A histidine on one helix, with a lysine beside it and a leucine a turn away, marks the site studied here on Austinoid biosynthesis cluster protein S from Aspergillus. The binder is a nanobody. Every effect on binding is estimated from modelled structures, and none has been tested by experiment.

Target sequence: MSIRERLLATVSRYIAAYNEFDPSAMKTVRTVSCLTHGIAPTCKFTQSVEEHTKHMMLSRGVFRSVNASIVDDGTTVVDEGSRKVVVKVKLRCETIVGPYENEAMFIMAMDEEGTLVDGIFQFLDTACFRQFQGRLEEAHVSRD

Starting nanobody: EVQLVESGGGLVQAGGSLRLSCVASGIDFRGNENAWYRQPPGNERDWVATIWFFLKLYADSVKGRFTVSRDNAKNTLYLQMNSLEPEDTATYYCWDENNKIWGQGTLVTVSS

A model of the two together, with the target as the first chain:
């Protein structure tokens, strides 16, 4: 398997684990030191594996189904030298406050062997995300 | 300047209640993941509770006794502590996950 094929296979396994939307599955595709970054200026965050696990457990109370897919539109970039892959990901979710869709660029860095994700940078559509957060906030006020 | 300031700690008898507050300035709690941690004397910080919108997680040791909540209009995180036990004695810290910022802490002492 070429380095390129190995890197793309690792991305595919990560997306499959993401779609299971389960912390145990996500741990199998990342290094223990993996950091997940949101890099959109109005939606910045950094999460360790433990922090991301806690966030995903909270999110399971919101998301009833998650469908993440790589957008096949020619925008994928593979850099073998740095073991980085850039993919566009379409997210389609059913949630307790109705449908949620978004799109993001993922920059994914792999470990030395190219078989685990060691770092992820996400830039998503913050307008979509803020609208969704608004719907969650409205539901919060209604319950409290 | 970004700051988290806890208040509401004090001395309380076992079985009693306290409400802790954490006021944020320089950041907006809306949409953030916020948490309470506590550090018992001579020990490491332990996670207590986390809130994200209306979703809440609790450490097993406090489930059913503690409630985390947030008032976004006041930019304030709360911890309602009921049925307090001596083992709840600790300095309680406010945490903002998104900005990686701790408060200064507020001491809670539960006497038997």
């Amino acid at each position: 398997m070429s380095i390129r094929e190995r890197l793309l296979a690792t991305v595919s396994r990560y997306i499959a684990a993401y779609n299971e939307f389960d912390p145990s599955a996500m741990k199998t595709v990342r290094t223990v030191s993996c950091l997940t970054h949101g890099i959109a200026p109005t939606c910045k965050f950094t999460q360790s594996v433990e922090e991301h696990t806690k966030h995903m457990m909270l999110s399971r109370g919101v998301f009833r189904s998650v469908n993440a897919s790589i957008v096949d539109d020619g925008t994928t970039v593979v850099d073998e030298g740095s073991r980085k892959v850039v993919v566009k990901v379409k997210l389609r979710c059913e949630t307790i406050v109705g449908p949620y869709e978004n799109e993001a660029m993922f920059i994914m860095a792999m470990d030395e062997e190219g078989t685990l994700v060691d770092g992820i940078f996400q830039f998503l559509d913050t307008a979509c995300f803020r609208q969704f957060q608004g719907r969650l906030e409205e539901a919060h006020v209604s319950r409290d | 300047e970004v700051q988290l300031v806890e208040s509401g700690g004090g001395l309380v008898q076992a079985g009693g209640s306290l409400r802790l507050s954490c006021v944020a300035s320089g950041i907006d709690f809306r949409g953030n993941e916020n948490a309470w941690y506590r550090q018992p004397p001579g020990n490491e910080r332990d996670w207590v509770a986390t809130i994200w919108f209306f979703l809440k997680l609790y450490a097993d040791s406090v489930k059913g006794r503690f409630t985390v909540s947030r008032d976004n209009a006041k930019n304030t995180l709360y911890l309602q502590m009921n049925s307090l036990e001596p083992e709840d004695t600790a300095t309680y810290y406010c945490w903002d996950e998104n900005n990686k910022i701790w408060g200064q802490g507020t001491l809670v002492t539960v006497s038997s």

Numbering runs sequentially along each chain and follows no antibody scheme. At the start, the binder's Glu33 and Trp52 meet that histidine, target His55, and its neighbour Leu58. Binder loops CDR1 and CDR2 also reach the target helix bearing Glu137, while CDR3 lies against target Thr46 and Glu51. All mutations are in the binder, and each variant is built on the running best and compared with it.

Problem: What does asparagine in place of Phe53 do in CDR2?

Solution: It is predicted to weaken binding. The phenylalanine rests against target Leu136 and Glu137, and a small polar amide probably replaces that ring poorly. The variant cannot be placed reliably, so its contacts are unknown. The starting design stays.

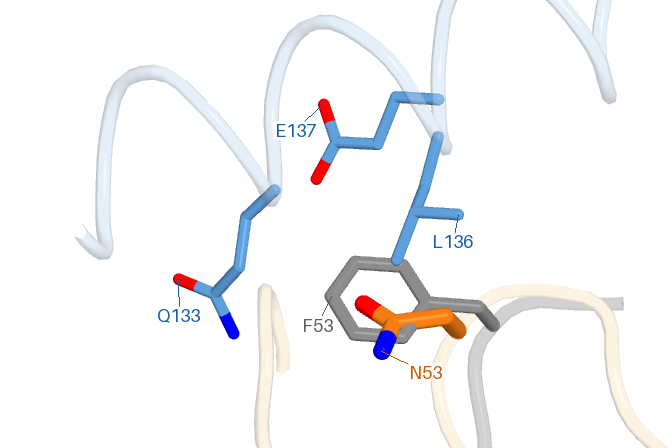
Asparagine in place of Phe53, with the old side chain gray, the new one orange, and target Gln133, Leu136 and Glu137 blue. Dashes in these pictures mark polar contacts in a single prediction; the text counts only contacts that most of the models share.

Problem: How does glutamine in place of Glu97 fare in CDR3?

Solution: The modelled interaction gets stronger. Glutamate holds a negative charge close to target Glu51, whereas the similarly sized, neutral glutamine keeps the packing and hydrogen-bonds to it. Exchanging repulsion for a bond likely explains the gain, and Gln97 is carried forward.

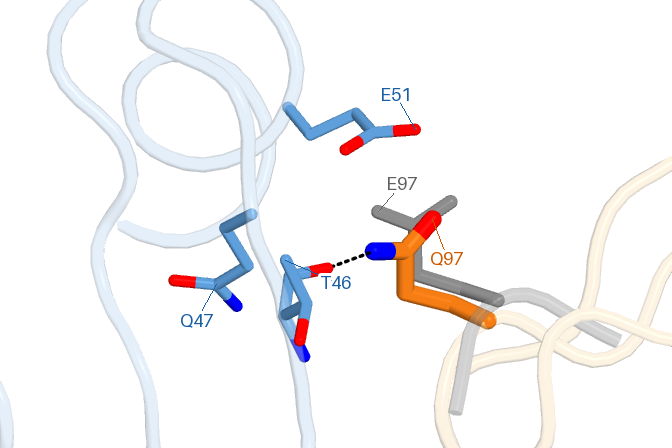
Glutamine in place of Glu97, near target Thr46, Gln47 and Glu51.

Problem: What follows from valine in place of Phe54 in CDR2?

Solution: The variant is less likely to bind, by the model, and is dropped. The ring touches target Ile96, His140 and Arg143, while valine meets Leu136, Glu137 and Val141. Neighbouring contacts shift too, and binder Trp47 leaves target Lys54, suggesting that the binder settles less favorably in this setting.

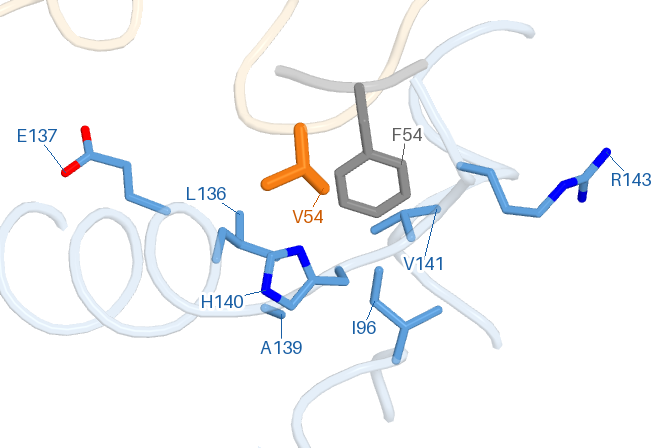
Valine in place of Phe54, among target Ile96, Leu136, His140, Val141 and Arg143.

Problem: What about glutamate in place of Gly31 in CDR1?

Solution: This is predicted to be damaging, so glycine stays. Glycine only grazes target Gln133, whereas glutamate lies against it and forms a salt bridge with target Arg130. These added contacts do not explain the loss; perhaps the loop needs glycine's backbone freedom.

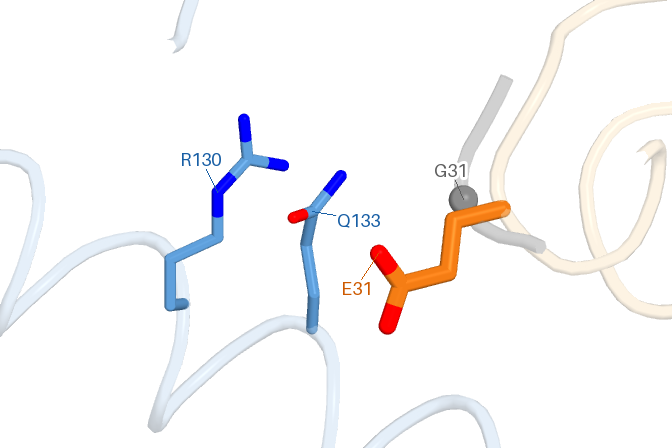
Glutamate in place of Gly31, beside target Arg130 and Gln133.

Problem: How does CDR2 respond to leucine in place of Phe54?

Solution: The modelled interaction gets weaker, and the mutation is discarded. Phenylalanine reaches target Ile96, His140 and Arg143, but the leucine variant has no dependable placement to compare. Being hydrophobic is apparently not enough to substitute for the ring here.

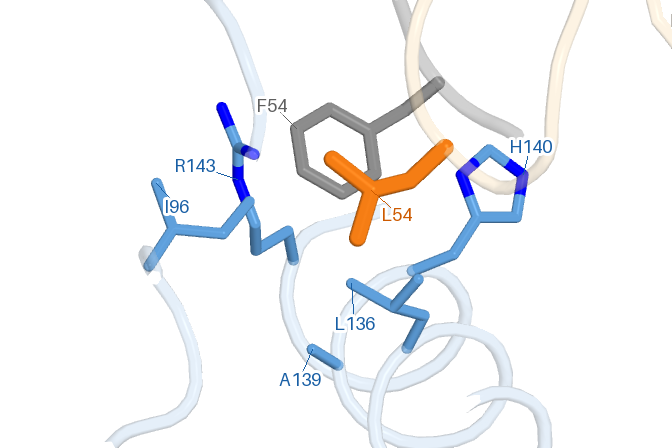
Leucine in place of Phe54, near target Ile96, His140 and Arg143.

Problem: What comes of arginine in place of Lys100 in CDR3?

Solution: It is predicted to be advantageous and joins the running best. Both residues hydrogen-bond to the backbone of target Thr46 and pair with the charge of Glu51. Arginine also leans against Thr46, so its broader charged group probably adds packing without sacrificing either bond.

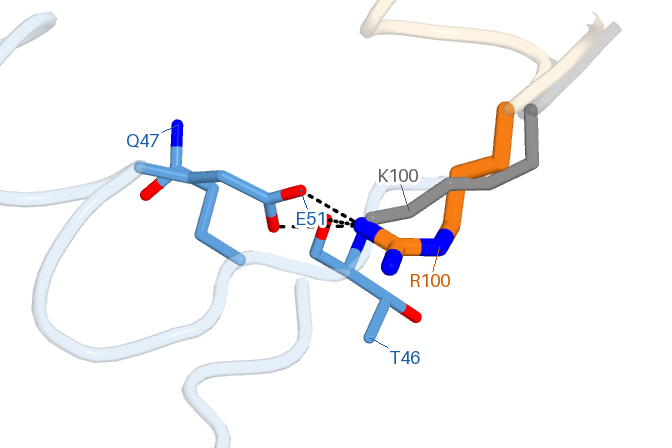
Arginine in place of Lys100, with target Thr46, Gln47 and Glu51.

Problem: What happens with valine in place of Phe54 and alanine in place of Leu55, both in CDR2?

Solution: The pair is predicted to strengthen binding, and both are kept. Of the ring's target contacts, valine retains only His140, while alanine keeps target Leu58 and Gly61 but gives up Val62. Binder Trp52 now reaches target Val62 and Phe63. Since valine alone is unfavorable in an earlier design, a smaller neighbour may let the loop settle differently.

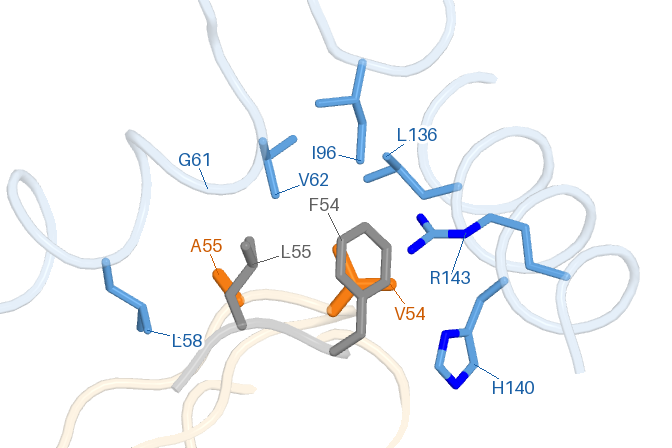
Valine in place of Phe54 and alanine in place of Leu55, near target Leu58, Gly61, Val62 and His140.

Problem: What is the effect of tryptophan in place of Arg30 in CDR1?

Solution: It is predicted to be tolerated, with about the same result, so the running best is unchanged. Arginine's salt bridge to target Glu137 disappears, but tryptophan hydrogen-bonds to the backbone of target Gln133 and covers Leu136 and Glu137. Loss and gain seem to cancel.

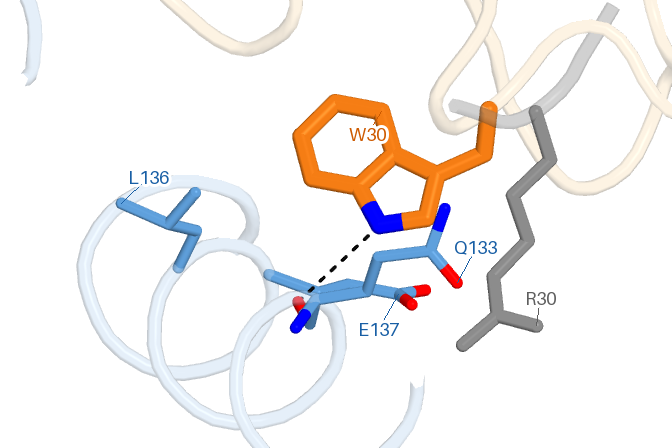
Tryptophan in place of Arg30, beside target Gln133, Leu136 and Glu137.

Problem: How does a variant fare with valine in place of Glu33, methionine in place of Leu57 and valine in place of Asn98, one in each CDR?

Solution: By the model, it is far less likely to bind, and it is set aside. Binder Glu33's hydrogen bond to target His55 is lost, as is Asn98's to the backbone of target Lys44. Binder Gln97 also loses its bonds to target Thr46 and Glu51, while methionine keeps most of leucine's packing. The lost bonds are a plausible cause, though no single mutation can be blamed.

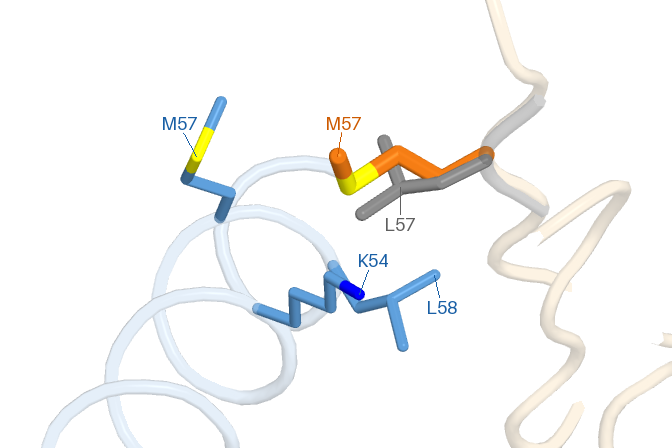
Methionine in place of Leu57, with target Lys54, Met57 and Leu58.

Problem: What about leucine in place of Phe29 and serine in place of Arg30 in CDR1, with leucine in place of Phe53 in CDR2?

Solution: The modelled interaction gets stronger, and all three are carried forward. Serine trades the salt bridge with target Glu137 for a hydrogen bond to Gln133 and, through its own backbone, another to Arg130. The binder's framework residue Asn72 now bonds to target Glu137. Binder Leu53 keeps the ring's contacts with target Phe129, Gln133 and Leu136, while position 29 makes no lasting contact either way. The new bonds may help, but the credit belongs to the set.

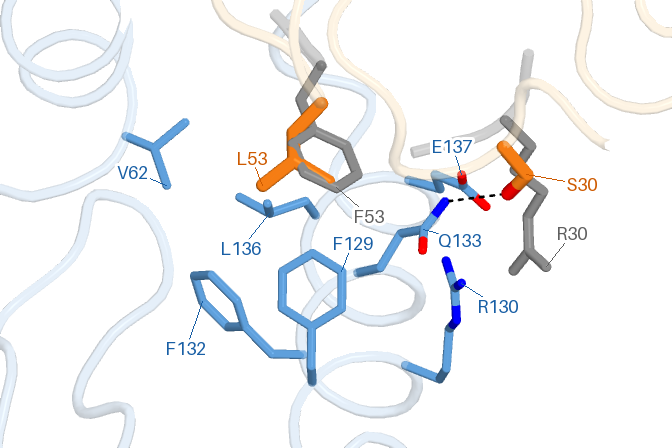
Leucine in place of Phe53 and serine in place of Arg30, near target Phe129, Arg130, Gln133, Leu136 and Glu137.

Problem: What do leucine in place of Trp52 and threonine in place of Leu57 do in CDR2?

Solution: They are predicted to weaken binding greatly, and neither is kept. Tryptophan spans target His55, Leu58, Ser59, Phe63 and Phe129, but leucine misses both phenylalanines. Threonine loses target Met57, and binder Ser30 loses its bond to target Gln133. Together the smaller side chains probably leave the centre of the interface underfilled.

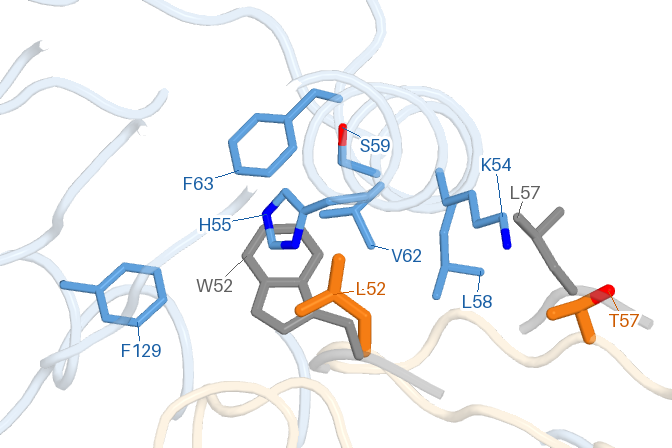
Leucine in place of Trp52 and threonine in place of Leu57, among target His55, Leu58, Phe63 and Phe129.

Problem: What results from leucine in place of Trp52 in CDR2 with tyrosine in place of Arg100 in CDR3?

Solution: The combination is predicted to be severely damaging and is dropped. It removes both the broad indole ring and the positive charge paired with target Glu51. No trustworthy bound arrangement emerges, so the new contacts and each mutation's share are unknown.

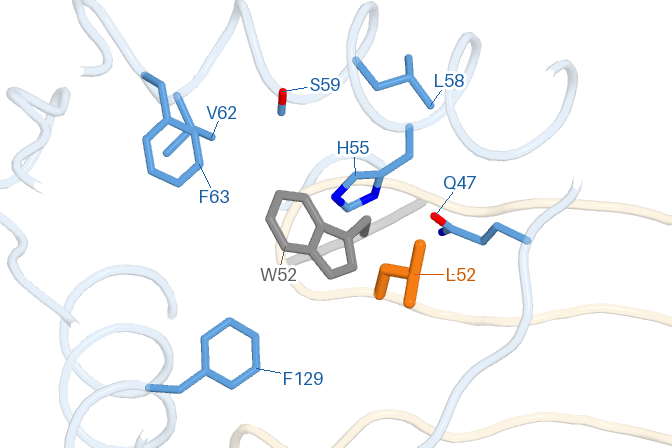
Leucine in place of Trp52, near target His55, Leu58, Ser59, Phe63 and Phe129.

Problem: What happens with threonine in place of Ser30 and leucine in place of Gly31 in CDR1, plus proline in place of Leu53 in CDR2?

Solution: The modelled interaction gets much weaker, and the running best stands. The original residues line the target helix around Phe129, Arg130 and Gln133, but the variant's position is uncertain. Bulk replacing glycine and a backbone constrained by proline could each disturb the fit.

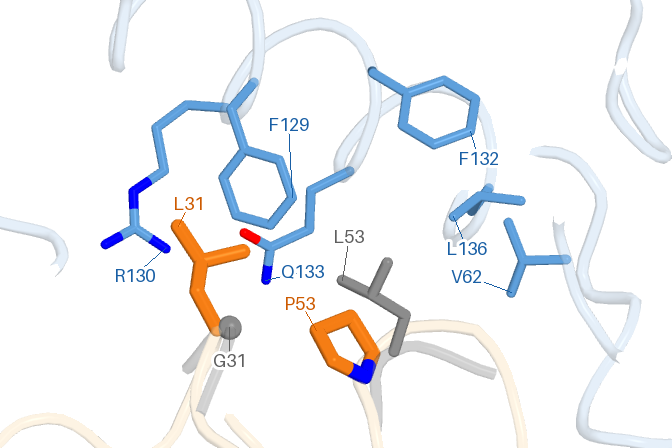
Leucine in place of Gly31 and proline in place of Leu53, laid onto the earlier design's pose beside target Phe129, Arg130, Gln133 and Leu136.

Problem: How does tyrosine in place of Glu33 fare in CDR1?

Solution: The model makes this variant much less likely to bind, and it is not adopted. Tyrosine lies against target His55 and Leu58 but lacks glutamate's hydrogen bond to the histidine. Binder Leu57 gains contact with target Lys54, while binder Gln97 loses its bonds to target Thr46 and Glu51. With these neighbours, the larger ring may shift the interface.

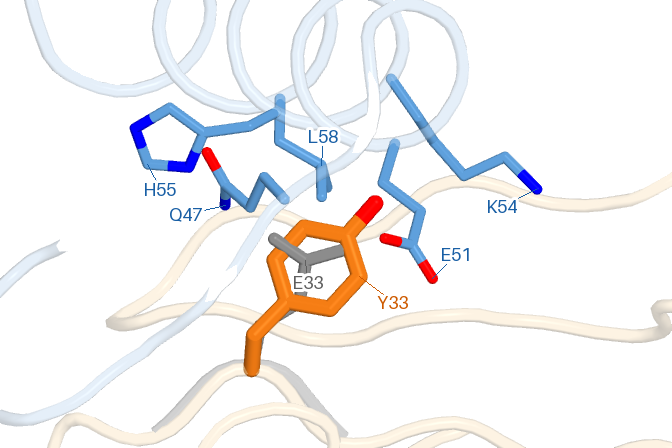
Tyrosine in place of Glu33, with target Glu51, Lys54, His55 and Leu58.

Problem: What follows from aspartate in place of Ser30, threonine in place of Val54 and aspartate in place of Gln97, across the three CDRs?

Solution: Predicted binding weakens sharply, and none is retained. Binder Asp30 keeps serine's hydrogen bonds but sits near target Glu137. Binder Asp97 loses glutamine's bonds and sits near target Glu51. Threonine keeps contact with target Leu136 and adds His140, so repulsion between acids is the likelier explanation, although it is not isolated here.

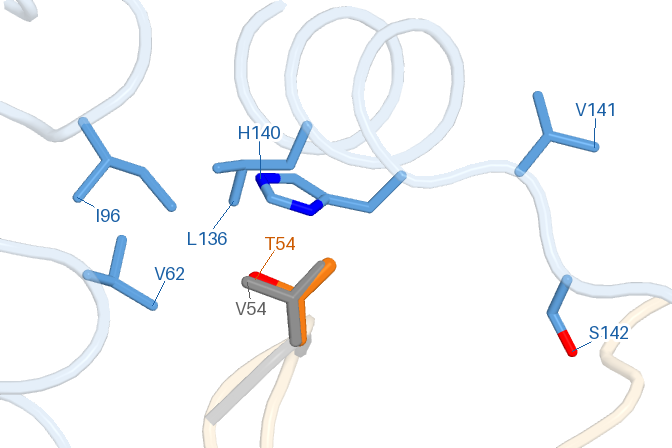
Threonine in place of Val54, near target Ile96, Leu136 and His140.

Problem: What about isoleucine in place of Leu53 in CDR2 and leucine in place of Asn98 in CDR3?

Solution: The pair is predicted to be highly damaging and is discarded. Isoleucine touches the same target residues as before. Binder Leu98 rests on target Lys44 and Phe45, but its side chain cannot make asparagine's hydrogen bond to the Lys44 backbone. Binder Ser30 also loses its bond to target Arg130. Losing these polar anchors may outweigh the packing that remains.

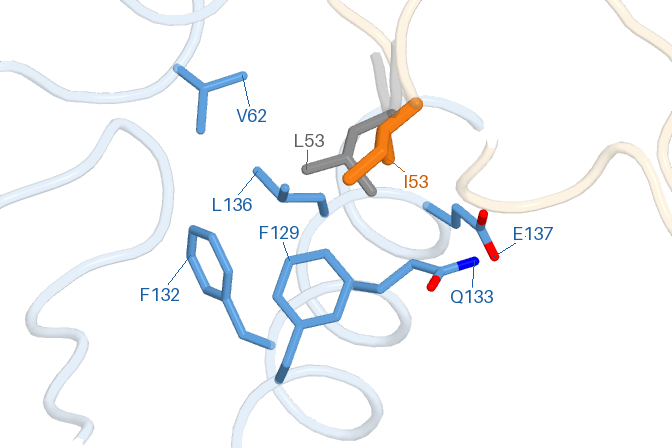
Isoleucine in place of Leu53, beside target Phe129, Gln133 and Leu136.

Problem: What comes of tyrosine in place of Glu33 in CDR1 with aspartate in place of Leu57 in CDR2?

Solution: This variant is more likely to bind, by the model, and becomes the running best. Tyrosine again covers target His55 and Leu58, while aspartate leaves target Met57 and only brushes Leu58. Binder Trp52 gains a hydrogen bond to target His55, and binder Gln97 gains one to target Gln47 while losing that to Thr46. Tyrosine alone is strongly unfavorable in the same design, so aspartate makes the difference, perhaps by leaving room for the interface to adjust to the ring.

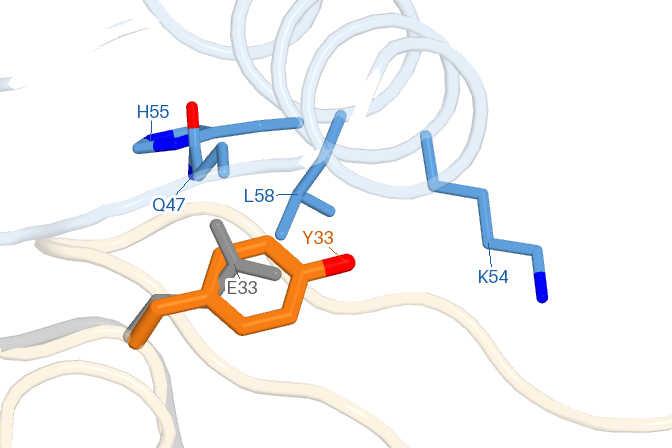
Tyrosine in place of Glu33, near target Gln47, Lys54, His55 and Leu58.

Problem: What do phenylalanine in place of Tyr33 in CDR1 and tyrosine in place of Lys56 in CDR2 do?

Solution: The modelled interaction gets far weaker, and neither is kept. Phenylalanine still meets target His55 and Leu58, and binder position 56 scarcely reaches Leu58 either way. Binder Trp52, however, loses its hydrogen bond to target His55. The Tyr33 hydroxyl may support that arrangement, but the two mutations are not separated.

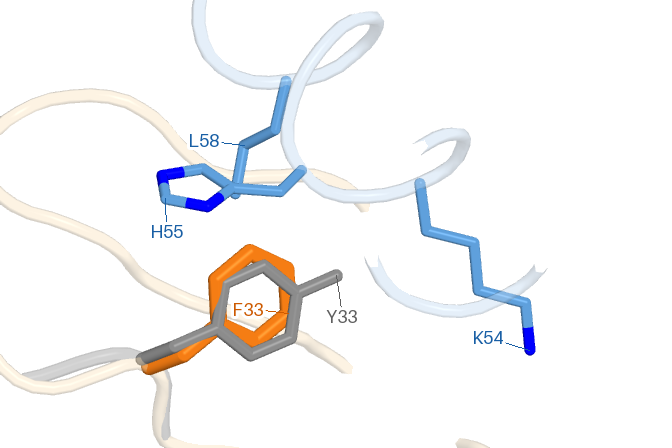
Phenylalanine in place of Tyr33, with target Lys54, His55 and Leu58.

The best design overall is the variant that introduces Tyr33 and Asp57 together, and it also carries Leu29, Ser30, Leu53, Val54, Ala55, Gln97 and Arg100. By the model, it is far more likely to bind than the starting nanobody, and its interface is predicted with confidence.

Final sequence: EVQLVESGGGLVQAGGSLRLSCVASGIDLSGNYNAWYRQPPGNERDWVATIWLVAKDYADSVKGRFTVSRDNAKNTLYLQMNSLEPEDTATYYCWDQNNRIWGQGTLVTVSS

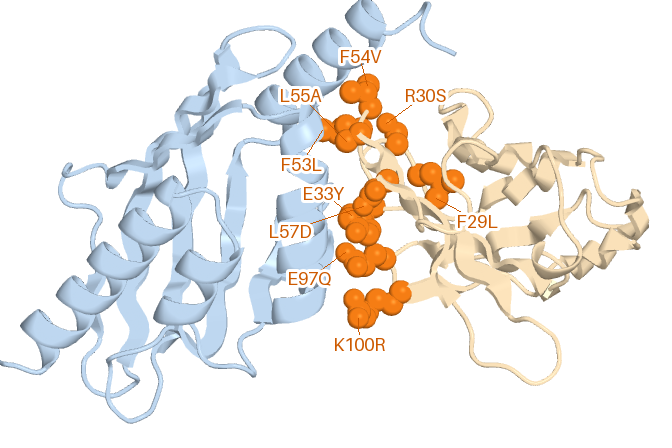
The whole final complex, with the target pale blue, the binder pale orange, and side chains that differ from the start as orange spheres.

At the centre of this site, the predictions favor large aromatic side chains: binder Trp52 against target His55, Leu58, Ser59 and Phe63, and binder Tyr33 alongside, provided Asp57 accompanies it. Along the target helix from Phe129 to His140, they favor a small polar residue at binder position 30, glycine at 31 and a hydrophobic residue such as leucine at 53. Valine suits position 54 when paired with alanine at 55.

In CDR3, the predictions favor polar partners: neutral Gln97 near target Gln47 and Glu51, Asn98 bonded to the backbone of target Lys44, and positive Arg100 linking target Thr46 and Glu51. They argue against acids facing target Glu51 or Glu137, and against combinations that shrink Trp52, put proline at 53 or make position 98 hydrophobic. Neighbouring positions are best judged together, since a mutation predicted to be damaging alone can be part of a favorable pair.